# Mutations in a minibinder for a cotton LRR protein

The target is the disease resistance R13L4/SHOC-2-like LRR domain-containing protein from Gossypium.

Target sequence: MNLRGTIPSQLGKLSFLLSLDLSSNNFYGHLPTELGQLHRLRIIQLSYNGLNGEIPTWLGNLHRVQRLEMKNNNFTGTIHQTLVNMSNLEILNLEFNQLSVQAPSSIVNISSLKAIDPIK

Starting binder: MIKREKESNLPSIILIIDKGEEGKEETEVLEADLSKPDGYDYTKSFMDLIDYAYDKRKKKIEEYKRR

Modelled complex:
Amino acid sequence: MNLRGTIPSQLGKLSFLLSLDLSSNNFYGHLPTELGQLHRLRIIQLSYNGLNGEIPTWLGNLHRVQRLEMKNNNFTGTIHQTLVNMSNLEILNLEFNQLSVQAPSSIVNISSLKAIDPIK
Amino acid sequence: MIKREKESNLPSIILIIDKGEEGKEETEVLEADLSKPDGYDYTKSFMDLIDYAYDKRKKKIEEYKRR
């Protein structure tokens, strides 16, 4: 069953995927957990959508990601400390979401952080 | 020049894949057709792109096994 206006879980079968750009669409709903299988990803651009839910902890499994851009979505909740496992992360942009103002102190160890916007 | 870079908030469904060439990192850029009217469900176009990418890599792997 394919969800209308959601990111298809079938992306998870593309283990050879290096970059995913779904920016500036009308995608809604949660990021599918199957994306946590894409261990070769380097760039994830999801900005300017209507994605919701919490920032998934499985993103911490994606050790090769260098750029994670998810600004201008409806993400809620907190940024979990598992994101520090993204040891190659150079750019993290979560501006213009509905995230909590309290980020884990360990997140500051990601040397390439661009911005974290705690204001709704 | 315009096609080289996304200029504004135009919709994008772009996948960059490893082509699976023998011992070489070669990439391919795959894009979905997003010229549909407002409110269109992009699921079919996106699913077609995913299937294309998967089938292309599967075919390349089979060719590699025959060398």

All structures and mutation effects here are computed predictions, not measurements.

## Arginine in place of Asp18, alanine in place of Glu25

Binder Asp18 and Glu25 form salt bridges with target Arg40 and Arg42, respectively. What happens without these acids?

The design ranks far below the starting baseline, with no reliable pose. Lost charge pairing and new repulsion are plausible causes.

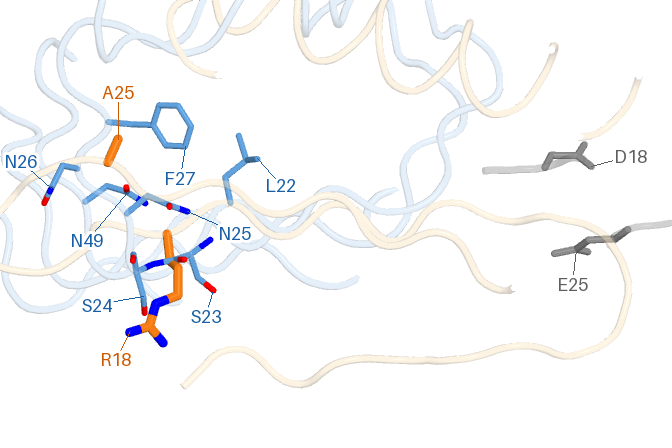
Arginine in place of Asp18 and alanine in place of Glu25, with target Leu22 through Phe27; old side chains are gray, new ones orange and target residues blue. These views use one predicted model apiece and draw its polar contacts as dashes; the text goes by what most predictions agree on, which may be fewer bonds.

## Leucine in place of Asp18 and Ile50, tryptophan in place of Phe46

Binder Asp18 pairs with target Arg40, while the binder's helical Phe46 and Ile50 cover target Pro8 and Leu11. How do these hydrophobic replacements fare?

Computed binding drops sharply, and placement becomes uncertain. Either the missing acid or disturbed packing could be responsible.

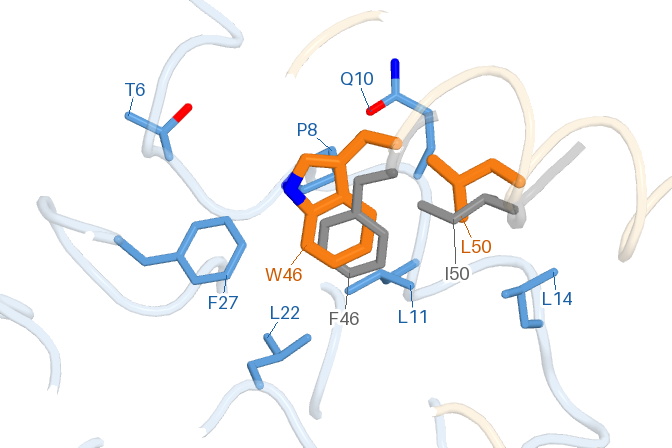
Tryptophan in place of Phe46 and leucine in place of Ile50, with target Pro8, Leu11 and Phe27.

## Tyrosine in place of Glu25 and Phe46, glutamate in place of Asp51

Binder Glu25 and Asp51 pair with target Arg42 and Lys13; binder Phe46 nestles among target Pro8, Leu11, Leu22 and Phe27. Does predicted affinity change?

It falls steeply, with no dependable pose. Tyrosine's hydroxyl may suit that nonpolar patch poorly, though its effect is not isolated.

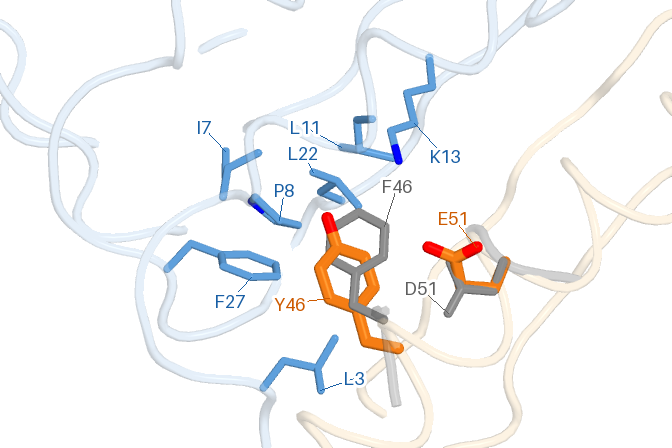
Tyrosine in place of Phe46 and glutamate in place of Asp51, with target Leu11, Lys13 and Phe27.

## Leucine in place of Glu25, tryptophan in place of Tyr54

Binder Glu25 reaches from a loop to target Arg42, and binder Tyr54 lies against target Lys13 and Leu14. Where does this design rank?

It roughly ties the baseline, which stays. Leucine makes no lasting contact, while tryptophan adds target Phe16. The salt bridge may be dispensable, or the effects may cancel.

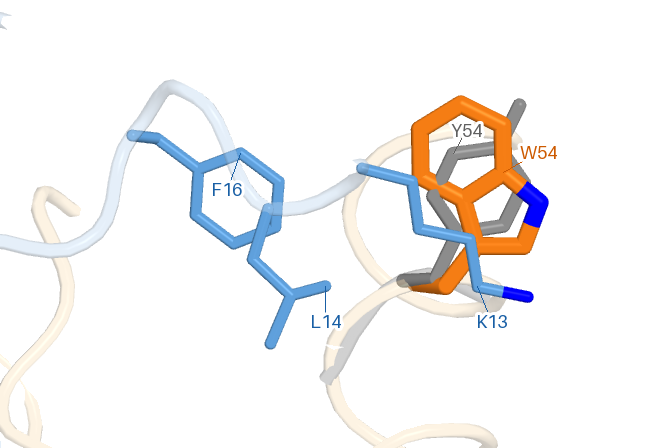
Tryptophan in place of Tyr54, with target Lys13, Leu14 and Phe16.

## Alanine in place of Ile16, asparagine in place of Phe46

On the binder's first strand, Ile16 pairs with the backbone of target Leu18 and Ser19; binder Phe46 covers the nonpolar patch. What do smaller side chains do?

The design is predicted to bind far worse and cannot be placed reliably, probably because it sheds hydrophobic surface.

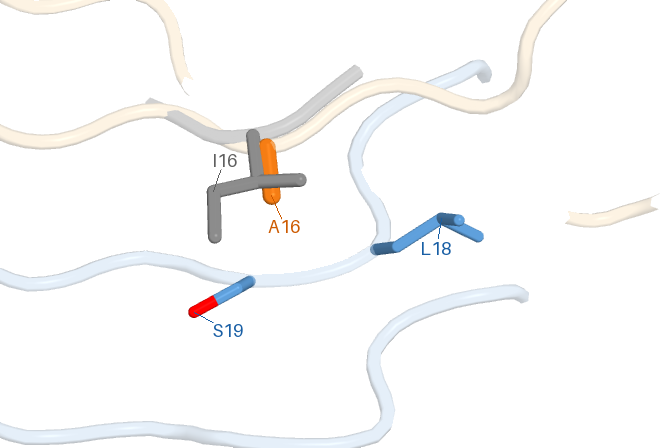
Alanine in place of Ile16, with target Leu18 and Ser19.

## Isoleucine in place of Lys3, lysine in place of Tyr40

Neither original binder loop residue touches the target consistently. Does replacing them matter?

The design ranks higher and becomes the baseline. In a shifted pose, the isoleucine meets target Ile43, and binder Met1 settles against target Leu18, Arg42 and Ile43. The new lysine stays unengaged. Added packing may outweigh lost backbone bonding between binder Ser12 and target Ser23.

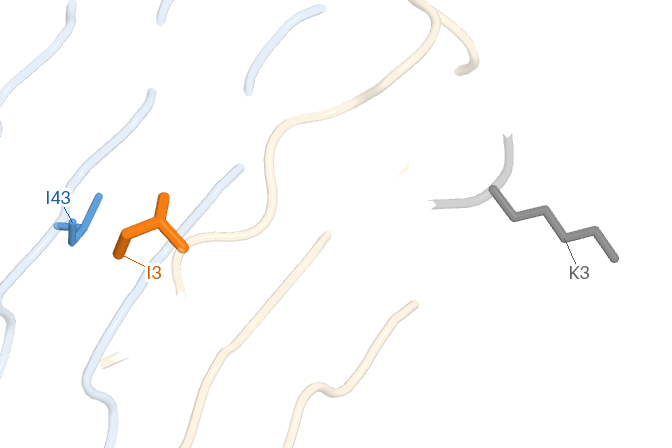
Isoleucine in place of Lys3, with target Ile43.

## Valine in place of Ile17, arginine in place of Phe46

Binder Ile17 touches target Phe16, and binder Phe46 occupies the patch around target Leu11. How does computed binding respond?

It goes down greatly. Valine keeps its contact, but arginine only grazes target Leu3, suggesting that a charge cannot substitute for the nonpolar ring.

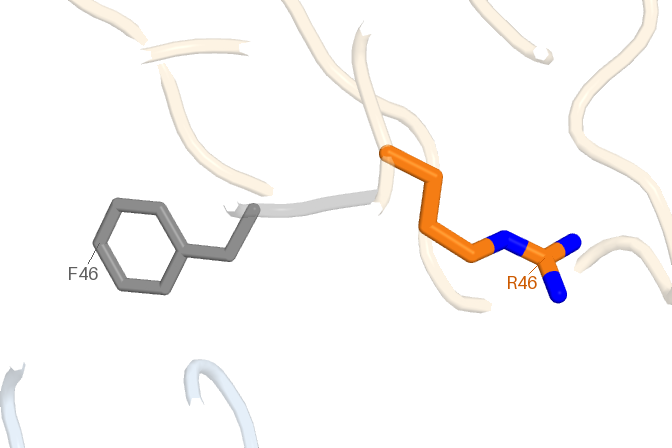
Arginine in place of Phe46, with no target residue near enough to draw.

## Threonine in place of Asp41, glutamate in place of Tyr42

Binder Asp41 now brushes target Leu3 and Arg4; binder Tyr42, starting the helix, contacts both plus target Gly5 and Phe27. What does moving the acid do?

The mutations are expected to enhance affinity and join the baseline. Glutamate hydrogen-bonds to the backbone of target Asn26 and Phe27, while its own backbone pairs with target Leu3. The new threonine remains peripheral, and binder Thr43 bonds to target Thr6. This network plausibly anchors the helix.

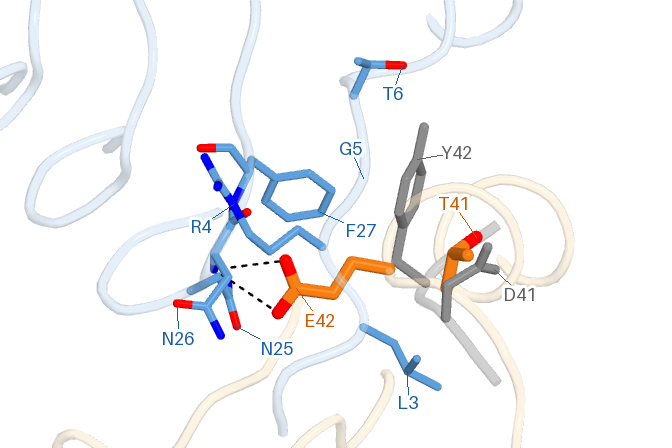
Threonine in place of Asp41 and glutamate in place of Tyr42, with target Leu3, Asn26 and Phe27.

## Tyrosine in place of Glu5, leucine in place of Pro11

Binder Glu5 pairs with target Arg67, and binder Pro11 meets target Met1 and Asn25. How do these loop mutations fare?

Predicted binding is far weaker, with no trustworthy pose. The salt bridge or proline's rigidity may matter.

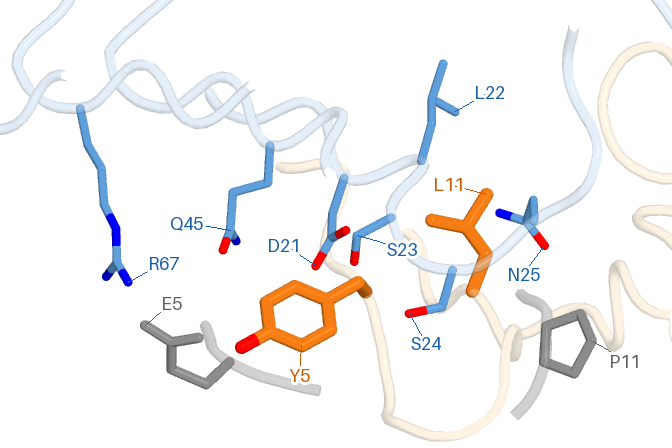
Tyrosine in place of Glu5 and leucine in place of Pro11, with target Asn25 and Arg67.

## Histidine in place of Ser12, tyrosine in place of Glu42

Binder Ser12 bonds through its backbone to target Asn25, and binder Glu42 to target Leu3, Asn26 and Phe27. What follows when both become rings?

The design ranks far lower. The pose shifts and histidine bonds to target Asp21, but tyrosine merely rests against target Leu3. Losing glutamate's hydrogen bonds probably contributes.

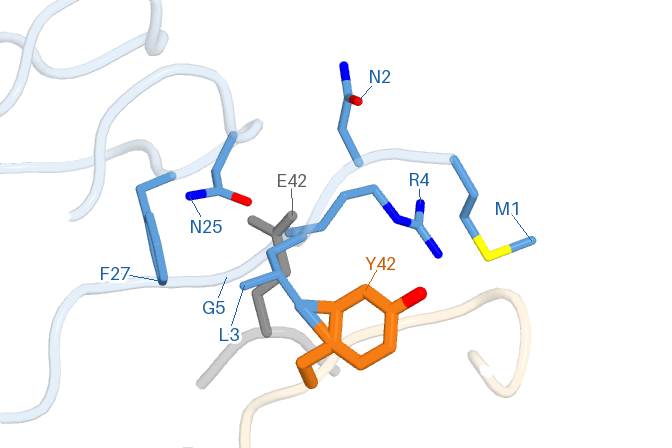
Tyrosine in place of Glu42, with target Leu3 and Phe27.

## Arginine in place of Asp18, asparagine in place of Glu42

Binder Asp18 pairs with target Arg40, and binder Glu42 engages the target backbone. How does a more positive design compare?

It is predicted to bind much more weakly, and its placement is unclear. Charge repulsion and weakened hydrogen bonding are both candidates.

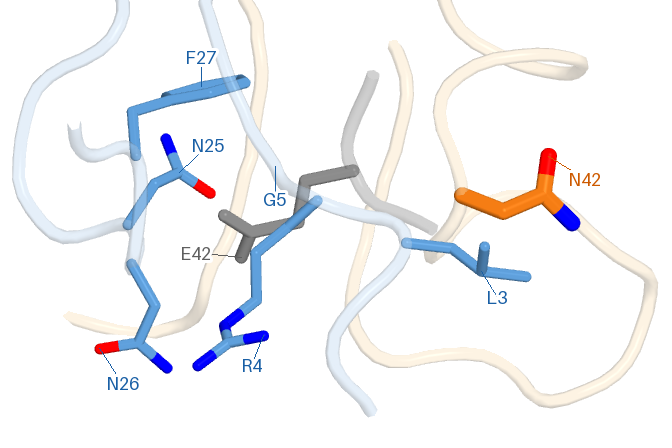
Asparagine in place of Glu42, with target Leu3, Asn26 and Phe27.

## Phenylalanine in place of Leu30, lysine in place of Met47, asparagine in place of Asp55

Of these binder residues, only helical Met47 steadily touches the target, at Pro8 and Gln10. Does the ranking move?

It falls a long way. Lysine retains only target Pro8, the other replacements stay unengaged, and binder Asp18 and Glu25 lose contacts with target Arg40. The contacts do not reveal which mutation is responsible.

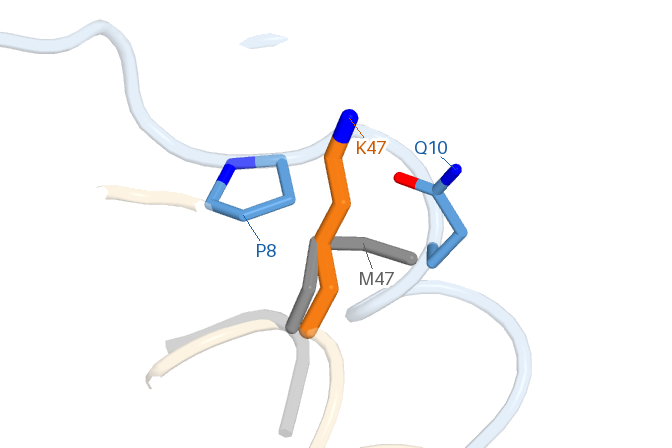
Lysine in place of Met47, with target Pro8 and Gln10.

## Leucine in place of Ile13, alanine in place of Glu25

Binder strand residue Ile13 lies against target Leu22 and Phe27; binder Glu25 now meets target Leu18 and Arg40. What is expected for affinity?

A large reduction is predicted. The pose shifts, leucine trades target Phe27 for Leu3, and alanine has no stable partner. Since an earlier design tolerates losing Glu25, altered branching at position 13 may be the greater problem.

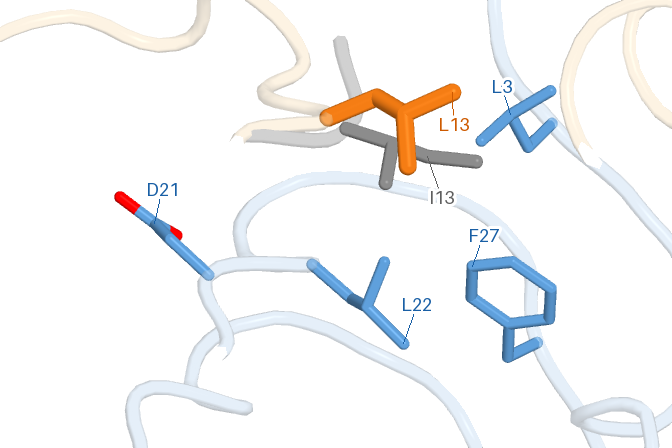
Leucine in place of Ile13, with target Leu3, Leu22 and Phe27.

## Aspartate in place of Asn9, lysine in place of Tyr52

Binder loop residue Asn9 skims target Ser24, while binder Tyr52, on the helix, has no regular target partner. Do charges here make a difference?

Computed binding is essentially unchanged, and the baseline stays. Both replacements remain just as peripheral, which likely explains the tie.

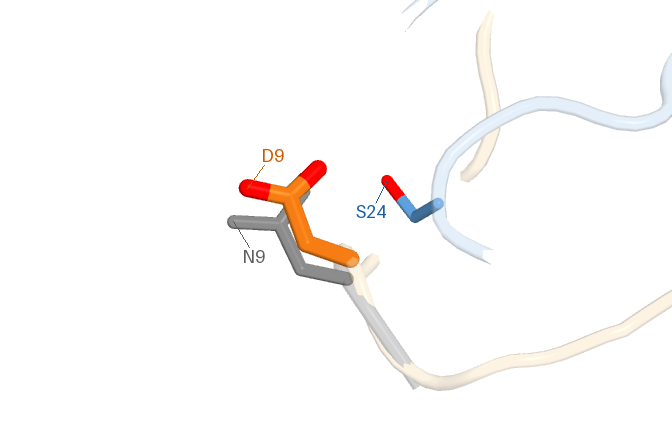
Aspartate in place of Asn9, with target Ser24.

## Valine in place of Ile2, proline in place of Ala53

Binder Ile2 lightly contacts target Arg42 and Ile43, and the binder's helical Ala53 touches target Leu14. How does this pair fare?

The design ranks far lower, without a credible pose. Proline probably disrupts the helix, although valine is not tested alone.

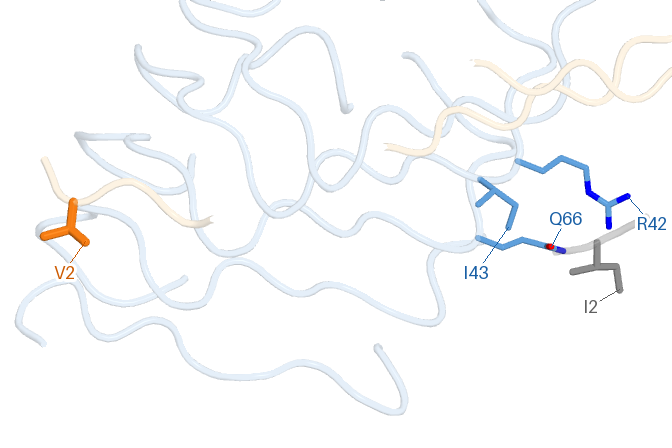
Valine in place of Ile2, with target Arg42 and Ile43.

## Lysine in place of Ile13, aspartate in place of Lys40

Binder Ile13 covers target Leu22 and Phe27, while binder Lys40 just reaches target Leu3. What do these charge changes bring?

They are expected to reduce affinity greatly, and no clear pose emerges. Burying lysine against nonpolar residues is a likely cost.

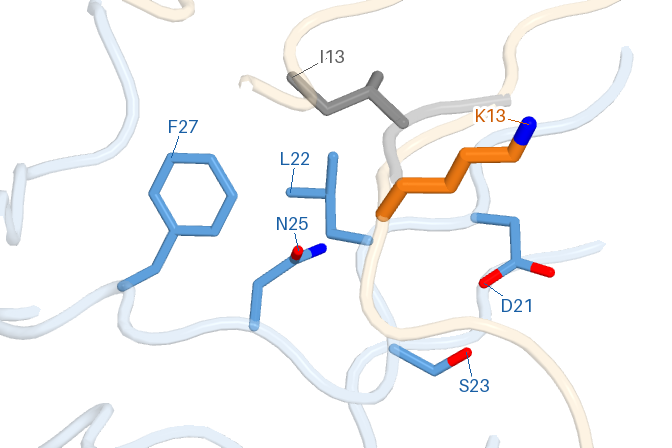
Lysine in place of Ile13, with target Leu22 and Phe27.

## Isoleucine in place of Lys19, lysine in place of Met47, arginine in place of Lys65

Binder Met47 touches target Pro8 and Gln10; the binder's loop Lys19 and helical Lys65 lack lasting target contacts. Where does this combination land?

It ranks higher and becomes the baseline. Lysine again keeps only target Pro8, and the other replacements remain unengaged. Binder Met1 gains target Ser19, and binder Ile17 gains target Leu17, which may help. Lysine at 47 also appears in a much lower-ranked design, so the accompanying mutations evidently matter.

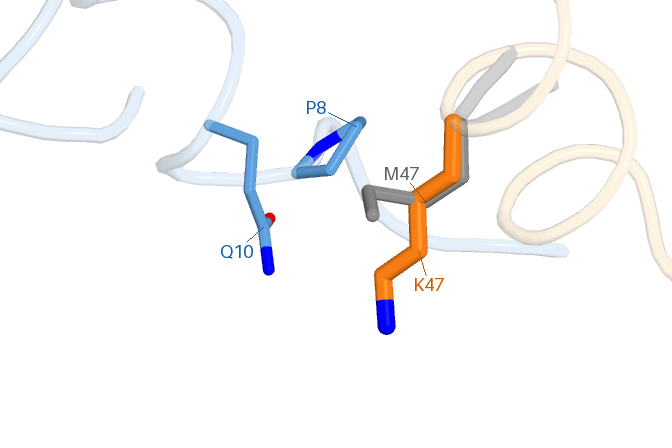
Lysine in place of Met47, with target Pro8 and Gln10.

## What the target wants from a binder

This last design is the best overall, ranking far above the start: MIIREKESNLPSIILIIDIGEEGKEETEVLEADLSKPDGKTETKSFKDLIDYAYDKRKKKIEEYRRR

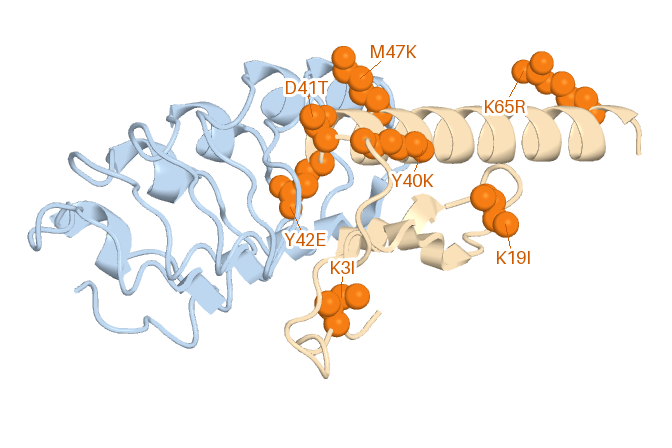
The final complex, with the target pale blue, the binder pale orange and side chains that differ from the start as orange spheres.

The predictions favor a binder strand, residues 12 to 18, paired with the target backbone, beside a helix whose Phe46, Ile50 and Tyr54 cover nonpolar surface. They favor isoleucine at binder position 13 against target Leu22 and Phe27, glutamate at 42 for hydrogen bonds to the target backbone, and acids at 5 and 18 facing target Arg67 and Arg40. Hydrophobic residues at binder positions 1 and 3 extend the interface over target Ile43.

They disfavor polar, charged or bulkier replacements for binder Phe46, positive charge at 13 or 18, and proline within the helix. Because every design combines mutations, each single-position preference remains an inference.